# Side-chain changes in a minibinder against a bacterial NUDIX protein

The target, a NUDIX domain-containing protein from the Bacteria candidate phyla: MPHINELVDWTVEVFIVYQNKVLLRFHDKYQIWLSVGGHVEPNENPNEAALREVREETGLEVKLSDKLLPFQEKTADYEELIPPYFLNIHKISETHRHISLTYFASAESDQIVEPDREKSGGWKWLTKDEIMAATDIKAYVKHYALKALEELHN

The starting binder: NEEEIEELEEAIEIVEEAIEILEDIIDELQEELENADDEDAAEIEEIISDLQYVLRRLRKALYDLEIELIFARQEMNERHHHHNHQQQ

Predicted structure:
């Protein structure tokens, strides 16, 4: 029995801002820039997945931007979740698609602690001008990164 | 390109199969844990913890492959879109 949703996988992406810089990861093997991200696991909601992925990949403590949350309600049987800034869908195979939920987050520190022995890519804090000038960042990653910088401007 | 996309699709399938196998092994160990005495339970829990770490690494690898596939498909679509506009 698969633990990944074979028809639709839910994923999260997190654009983290600190002092008007946004955090991206360069993946050496594929030569691409990524946000923090990963699959939502069966026993967590997307807000929890976003915070988990940030902690696992970067060691940062962050606060998800709740600017889009119109009200907060939480009881034993109901919890209002922070909505994503962006929502998209991508085909992985004929029977498998990703829905990606994009969150913005503010960090209190830029001190990255990568887990263990993984050194597959480097983390970089990029200013608005650096994002705009880059030629090796995919268009939608640029768009989301620039929006995060705008929304979380100090 | 098309060949790069096919390679990524194949790699994704391989990693997905590895994840399923590992998940099954962890499930079997969790069942064994239910019947274990304290000494055996501690050993089984350590093995499960190590395998869960490997599983986490495989899931990260899978995610990265899936993102690369998305980018590769977008790049190919952009070339087709740009080519069609220039033919007008």
């Amino acid at each position: 029995m698969p633990h990944i949703n074979e028809l639709v996988d839910w994923t999260v992406e997190v654009f983290i801002v600190y002092q008007n810089k946004v955090l991206l990861r360069f993946h050496d093997k594929y030569q691409i820039w990524l946000s923090v991200g990963g699959h939502v696991e069966p026993n967590e909601n997307p807000n929890e997945a976003a915070l988990r992925e940030v902690r696992e990949e970067t060691g940062l403590e962050v606060k998800l931007s709740d600017k889009l949350l119109p009200f907060q309600e939480k009881t034993a049987d109901y919890e209002e979740l922070i909505p994503p800034y962006f929502l998209n869908i991508h085909k992985i195979s004929e029977t498998h698609r990703h829905i990606s939920l994009t969150y913005f987050a503010s960090a209190e520190s830029d001190q990255i602690v990568e887990p263990d022995r993984e050194k597959s890519g480097g983390w970089k804090w990029l200013t608005k001008d650096e994002i705009m000038a880059a030629t090796d960042i995919k268009a939608y990653v640029k768009h989301y990164a620039l929006k995060a910088l705008e929304e979380l401007h100090n | 390109n098309e060949e790069e996309i096919e390679e990524l699709e194949e790699a994704i399938e391989i990693v997905e199969e590895a994840i399923e196998i590992l998940e099954d092994i962890i499930d079997e160990l969790q069942e064994e844990l239910e019947n274990a005495d304290d000494e055996d339970a501690a050993e089984i829990e350590e093995i499960i913890s190590d395998l869960q770490y490997v599983l986490r690494r495989l899931r990260k690898a899978l995610y990265d492959l899936e993102i690369e596939l998305i980018f590769a498909r977008q790049e190919m679509n952009e070339r087709h879109h740009h080519h069609n506009h220039q033919q007008q």

The binder's second helix lay across a site with an acidic side (target Glu41, Glu53, Glu56 and Glu57), a middle around Gly37, Gly38, His39 and His98, and a more hydrophobic stretch at Tyr30, Ile32, Leu34 and Ile92. All structures and binding effects here were computed, not measured.

Each variant was built on and compared with the best design so far, called the reference. Changes always name binder residues.

## Gln52Arg + Arg59Tyr

Gln52Arg + Arg59Tyr was predicted to favor binding, and became the reference. Arg59 had formed a salt bridge with target Glu41, whereas Tyr59 rested against the target's His39, Glu41 and Pro42, a surface that plausibly suits a flat ring. The pose shifted, and binder Arg56 took over the bridge. Position 52 went from no lasting contact to grazing target Asn43.

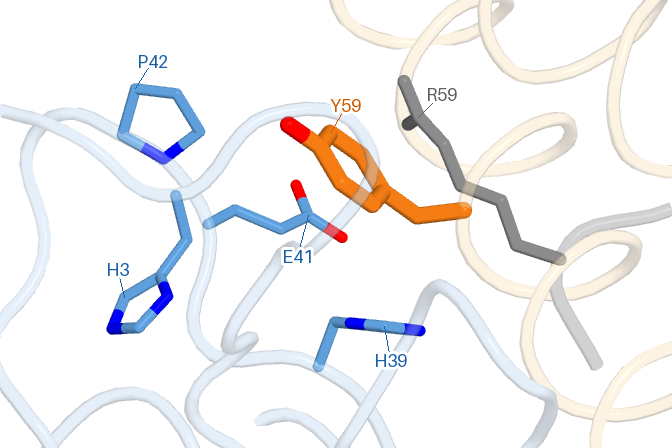
Arg59Tyr near target His39, Glu41 and Pro42, with the old side chain gray, the new one orange and target residues blue. Only one of the repeated predictions is pictured each time, with dashes for its possible hydrogen bonds; some don't hold up in repeat predictions, and the text doesn't count them.

## Tyr63Arg + Ile70Arg

The short version for Tyr63Arg + Ile70Arg: much worse predicted binding. Tyr63 had covered the target's Thr11, Gly37, Gly38, His39 and His98, and Ile70 had touched target Ile92. The variant could not be placed reliably. Putting charges into these close-fitting spots was probably costly, though either could have been responsible.

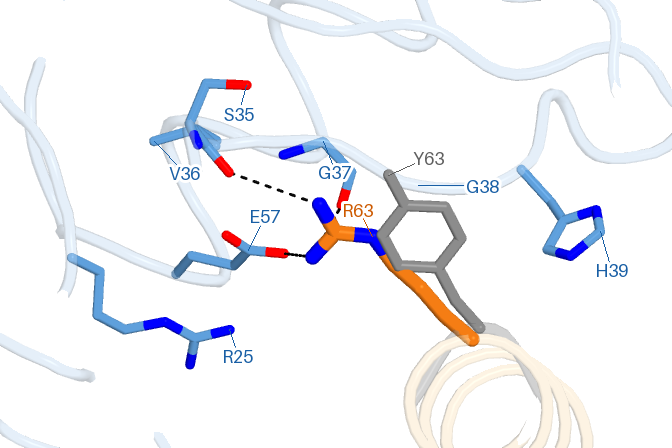
Tyr63Arg beside target Gly37, Gly38, His39 and Glu57.

## Glu66Asp + Ile70Ala

Glu66Asp + Ile70Ala was worth a look because it hardly moved predicted binding, so the reference stayed. The shorter Asp66 lost the hydrogen bond to target His39 but kept the one to His98. Ala70 still reached target Ile92. Both positions apparently tolerated a smaller side chain of similar character.

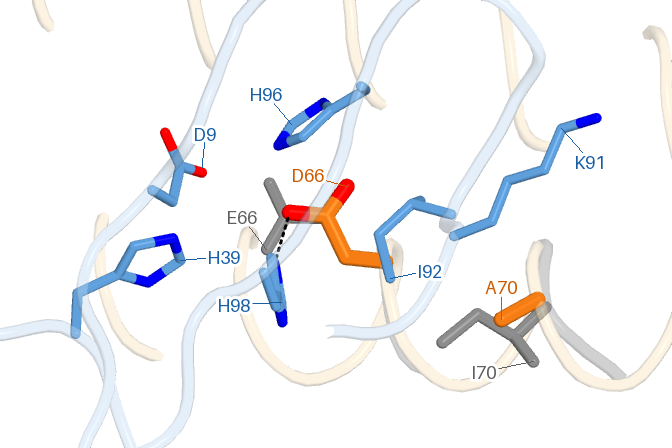
Glu66Asp + Ile70Ala with target His39, Ile92 and His98.

## Leu55Arg + Phe71Leu

The binder carrying Leu55Arg + Phe71Leu outperformed the reference in predicted binding and replaced it. Leu55 had lacked a stable partner, while the longer Arg55 reached target Pro42. Leu71 kept the phenylalanine's contacts with target Tyr30 and Ile32 and traded Lys138 for His27. Binder Gln74 gained a hydrogen bond to that lysine, and binder Glu68 a salt bridge to target Lys29. The gain could have come from either change.

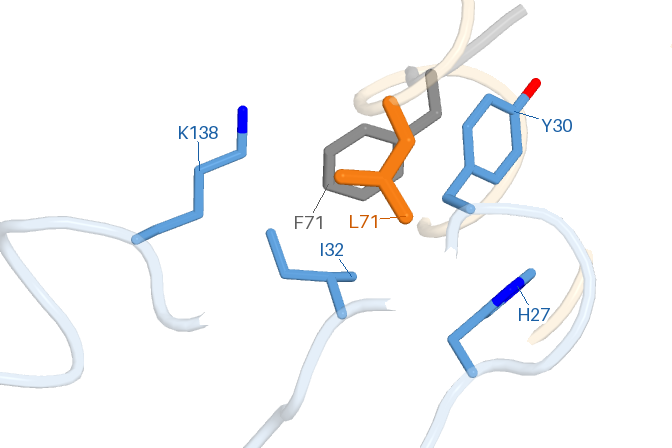
Phe71Leu among target His27, Tyr30, Ile32 and Lys138.

## Glu20Arg + Glu68Arg

Glu20Arg + Glu68Arg strongly disfavored binding in the prediction and was dropped. Position 20 lost only a glancing contact with the target's N-terminus. Arg68 lay against target Tyr30 and Ile32 but could not keep the salt bridge to Lys29. The pose moved, and binder Glu4 also lost its hold on target Lys29 and Tyr30. A positive charge near that lysine was the likelier problem.

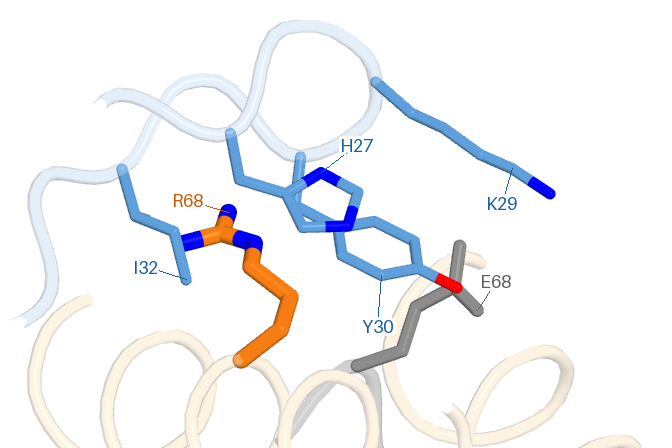
Glu68Arg near target Lys29, Tyr30 and Ile32.

## Glu20Ile + Leu62Met

In short, Glu20Ile + Leu62Met meant likely no change in binding, and it was not kept. Ile20 sat clear of the target, and Met62 leaned on target His39 as leucine had. Either flexible or branched nonpolar chains seemed able to cover that ring.

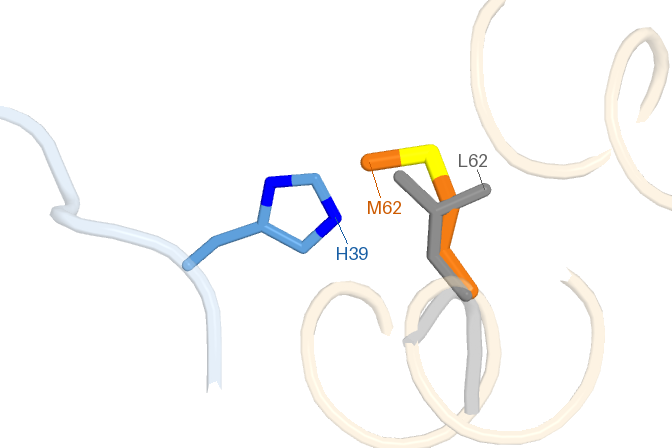
Leu62Met next to target His39.

## Tyr53Ile + Ile67Arg

Tyr53Ile + Ile67Arg deserved a look because it sharply impaired predicted binding, leaving the reference in place. Position 53 gave up a faint contact with target Arg117. Ile67 had brushed target His27 and Leu34, while Arg67 pressed against Leu34 and hydrogen-bonded to Tyr140. The pose shifted, and binder Glu4 lost its partners. Accommodating a long, charged chain may have cost more than the new bond returned.

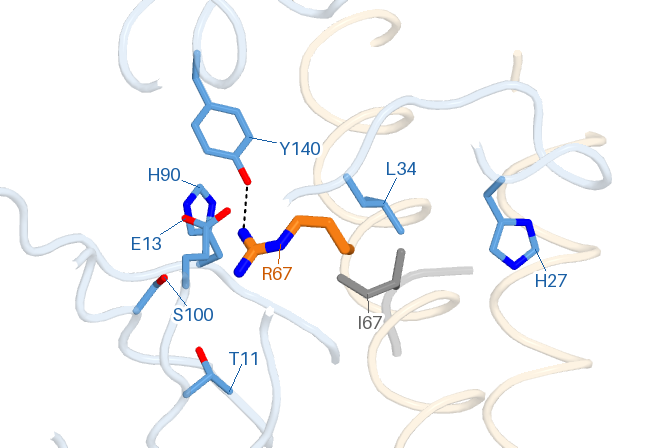
Ile67Arg with target His27, Leu34 and Tyr140.

## Glu23Pro + Glu75Arg

With Glu23Pro + Glu75Arg, the binder underperformed the reference in predicted binding and was set aside. Position 23 lost a light touch on target Pro42, and Arg75 skimmed target Tyr30 just as glutamate had. These contacts explained little. Proline may have disturbed the first helix, whose Glu4 lost contact with target Lys29 and Tyr30.

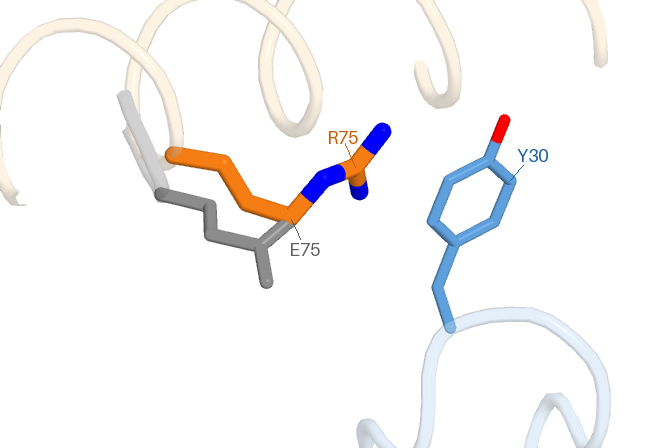
Glu75Arg beside target Tyr30.

## Tyr63Phe + Glu66Leu

Tyr63Phe + Glu66Leu was predicted to disfavor binding heavily and was discarded. No dependable bound arrangement emerged. Phe63 retained the ring that had covered target Gly37 and Gly38 but lacked the hydroxyl, and Leu66 could not make glutamate's hydrogen bonds to target His39 and His98. The middle of the site seemed to need some polarity.

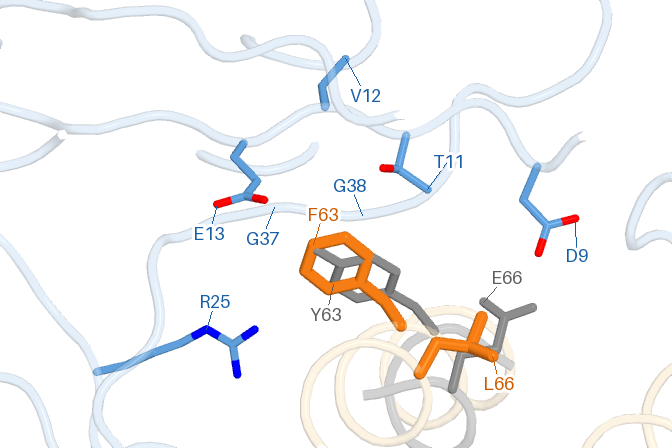
Tyr63Phe + Glu66Leu near target Asp9, Thr11, Gly37 and Gly38.

## Glu16Arg + Ile70Met

The short version for Glu16Arg + Ile70Met: likely better binding, and a new reference. Glu16 had hydrogen-bonded to target His96 but sat close to the equally negative Asp9. Arg16 turned that repulsion into a salt bridge, a plausible source of the gain. Met70, introduced alongside it, stayed on target Ile92 and lost His90.

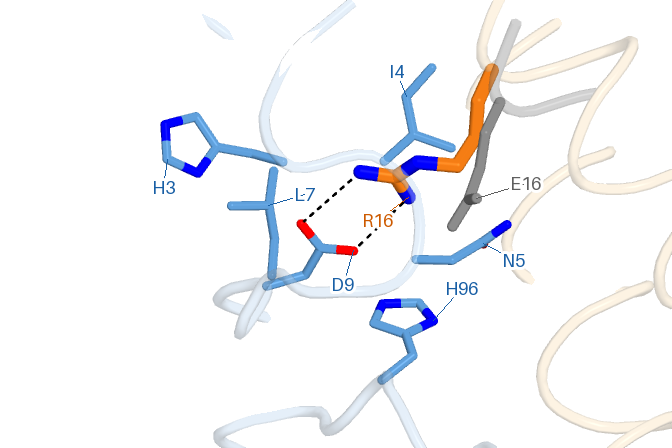
Glu16Arg with target Leu7, Asp9 and His96.

## Glu4Asn + Glu17Phe

Glu4Asn + Glu17Phe was notable for leaving predicted binding about where it was, and it was not adopted. Asn4 gave up the salt bridge to target Lys29 and the hydrogen bond to Tyr30, and position 17 stayed out of contact. Losing Glu4's bonds was therefore probably not, by itself, behind the earlier setbacks.

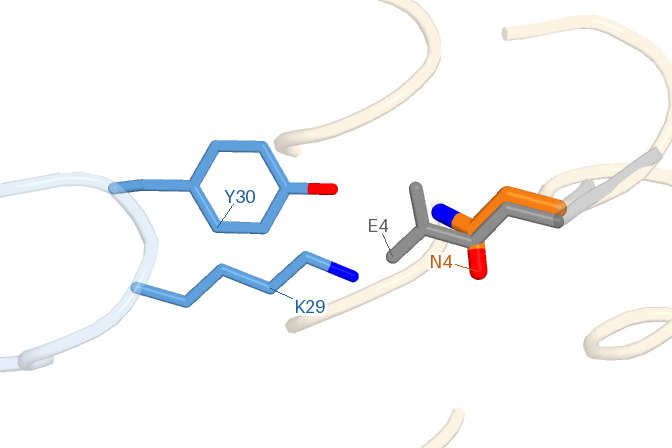
Glu4Asn near target Lys29 and Tyr30.

## Glu13Asp + Arg16Asn + Arg52Leu + Lys60Leu

The binder with Glu13Asp + Arg16Asn + Arg52Leu + Lys60Leu fell far below the reference in predicted binding and went no further. Its placement was uncertain. Positions 13 and 52 had contributed little direct contact, but Arg16 and Lys60 had formed salt bridges with target Asp9 and Glu57. Removing positive charge opposite those acids was the likeliest cause.

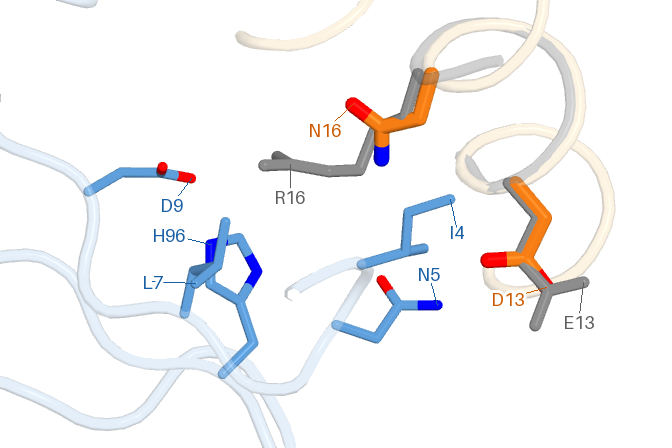
Arg16Asn + Glu13Asp near target Asp9 and His96, with the variant laid onto the earlier design's pose.

## Arg55Ala + Glu68Asp

Arg55Ala + Glu68Asp had a neutral influence on predicted binding, so the reference stood. Ala55 lost arginine's contact with target Pro42 and its hydrogen bond to Asn43. Asp68 exchanged the salt bridge with target Lys29 for a hydrogen bond to His27. Either the lost contacts mattered little or the two changes offset each other.

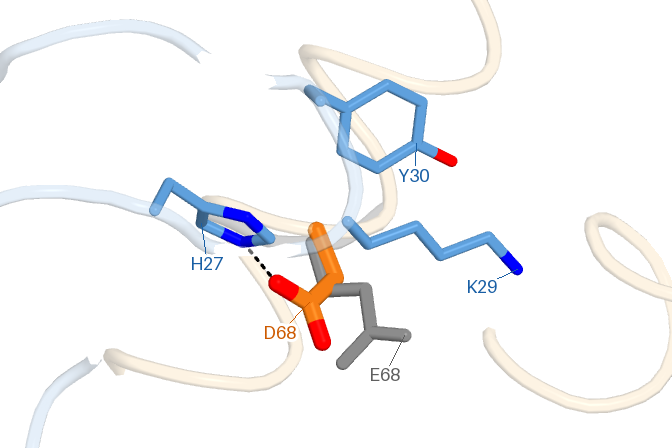
Glu68Asp among target His27, Lys29 and Tyr30.

## Arg56Val + Glu66Asn

For Arg56Val + Glu66Asn, the summary was much poorer predicted binding, and the pair was dropped. Val56 lost the salt bridge to target Glu56 and only skimmed that region. Asn66 still touched target Ile92 but bonded to neither His39 nor His98. Since aspartate had been tolerated at 66, the acidic group may have mattered more than length, although the loss of Arg56 could also explain the drop.

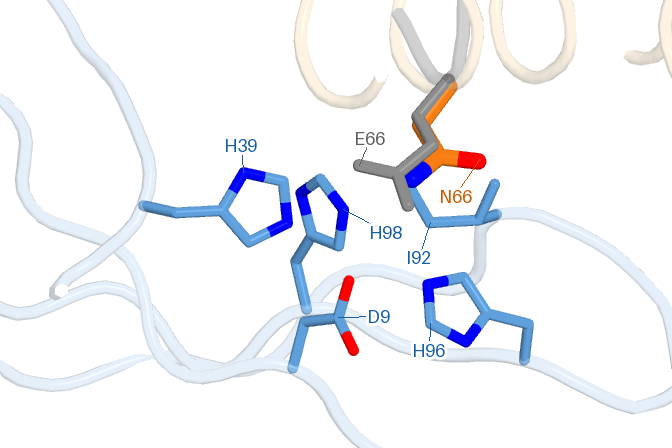
Glu66Asn with target His39, Ile92 and His98.

## Arg56His + Tyr63Lys

Arg56His + Tyr63Lys merited a look because it impaired predicted binding, and it was not kept. His56 made hydrogen bonds to target Glu41 and Glu56 in place of a salt bridge. Lys63 bonded to the target's Gly37 backbone and paired with Glu57, but left Thr11, His39 and His98. The new polar contacts apparently did not make up for the missing ring, the missing arginine, or both.

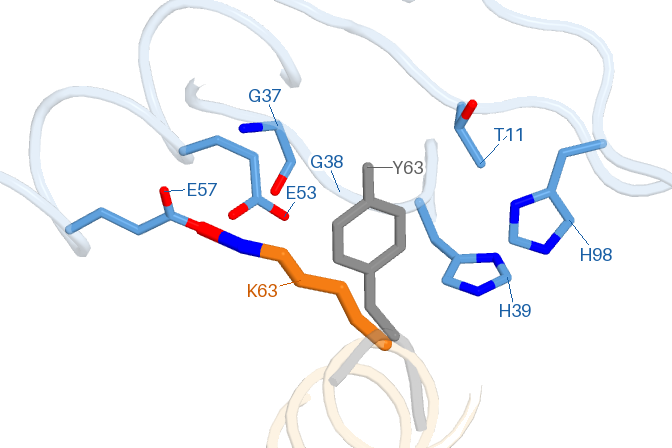
Tyr63Lys beside target Gly37, Gly38, His39 and Glu57.

## Glu23Gln + Lys60Arg + Glu68Asp + Glu75Ala

Carrying Glu23Gln + Lys60Arg + Glu68Asp + Glu75Ala, the binder beat the reference in predicted binding and took its place. Lys60 had paired with target Glu57 alone. Arg60, whose guanidinium group can serve several partners, added target Glu53 and a hydrogen bond to the Gly37 backbone. Asp68 again switched from target Lys29 to His27, Gln23 still grazed Pro42, and Ala75 left Tyr30. Arg60 was an attractive explanation but was never tested alone.

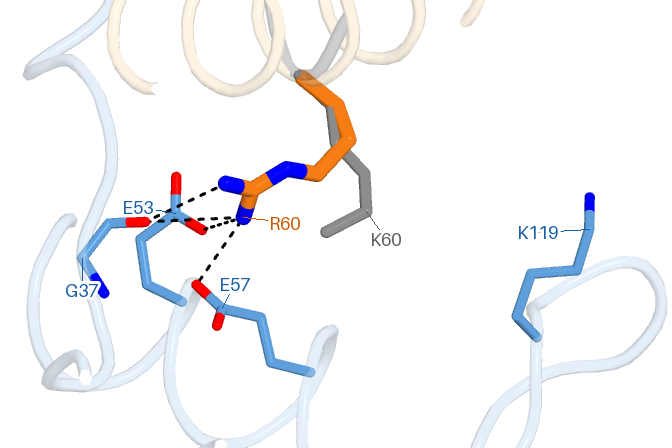
Lys60Arg with target Gly37, Glu53 and Glu57.

## Arg56Tyr + Arg60Tyr

Arg56Tyr + Arg60Tyr greatly disfavored predicted binding and was discarded. The arginines had formed salt bridges with the target's Glu41, Glu56, Glu53 and Glu57, and with tyrosines there the binder found no convincing position. Bulky neutral rings presumably could not satisfy that acidic cluster.

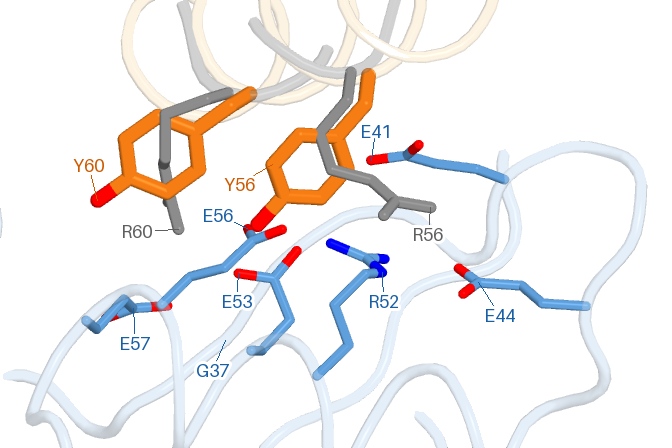
Arg56Tyr + Arg60Tyr near target Glu41, Glu53, Glu56 and Glu57, with the variant laid onto the earlier design's pose.

## The final design and what the predictions favor

The best design carried Glu16Arg + Glu23Gln + Gln52Arg + Leu55Arg + Arg59Tyr + Lys60Arg + Glu68Asp + Ile70Met + Phe71Leu + Glu75Ala. Its predicted binding was far better than the start's, and its interface was modelled with confidence.

Its sequence: NEEEIEELEEAIEIVREAIEILQDIIDELQEELENADDEDAAEIEEIISDLRYVRRRLYRALYDLEIDLMLARQAMNERHHHHNHQQQ

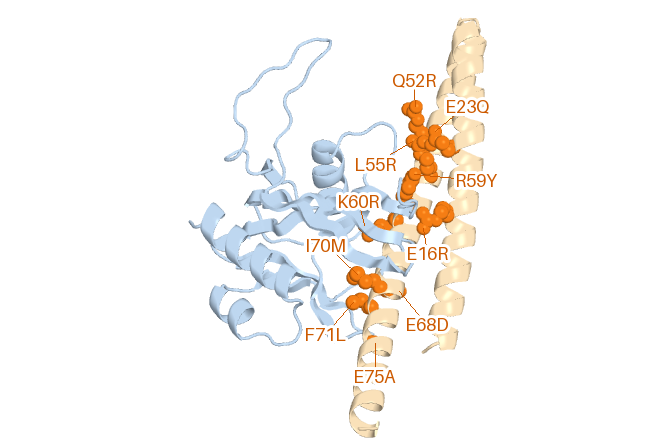
The final complex, with the target pale blue, the binder pale orange and side chains that differ from the start as orange spheres.

Because changes came in groups, the preferences at single positions are inferences. The predictions favor arginines at binder positions 56 and 60, facing the target's glutamate cluster, and at 16, facing target Asp9. In the middle they favor Tyr59 over target His39 and Pro42, Tyr63 across target Gly37 and Gly38, and an acid at 66 to bond with target His98. Further along, they favor nonpolar side chains at 67, 70 and 71 against target Leu34, Ile92 and Ile32 respectively, with an acid at 68 near target His27 or Lys29. Binder positions 4, 17, 55 and 62 appeared more forgiving.

The predictions argue against removing the positive charge at 56 or 60, replacing Tyr63, neutralizing 66, placing arginine at 67, 68 or 70, and putting proline in the first helix.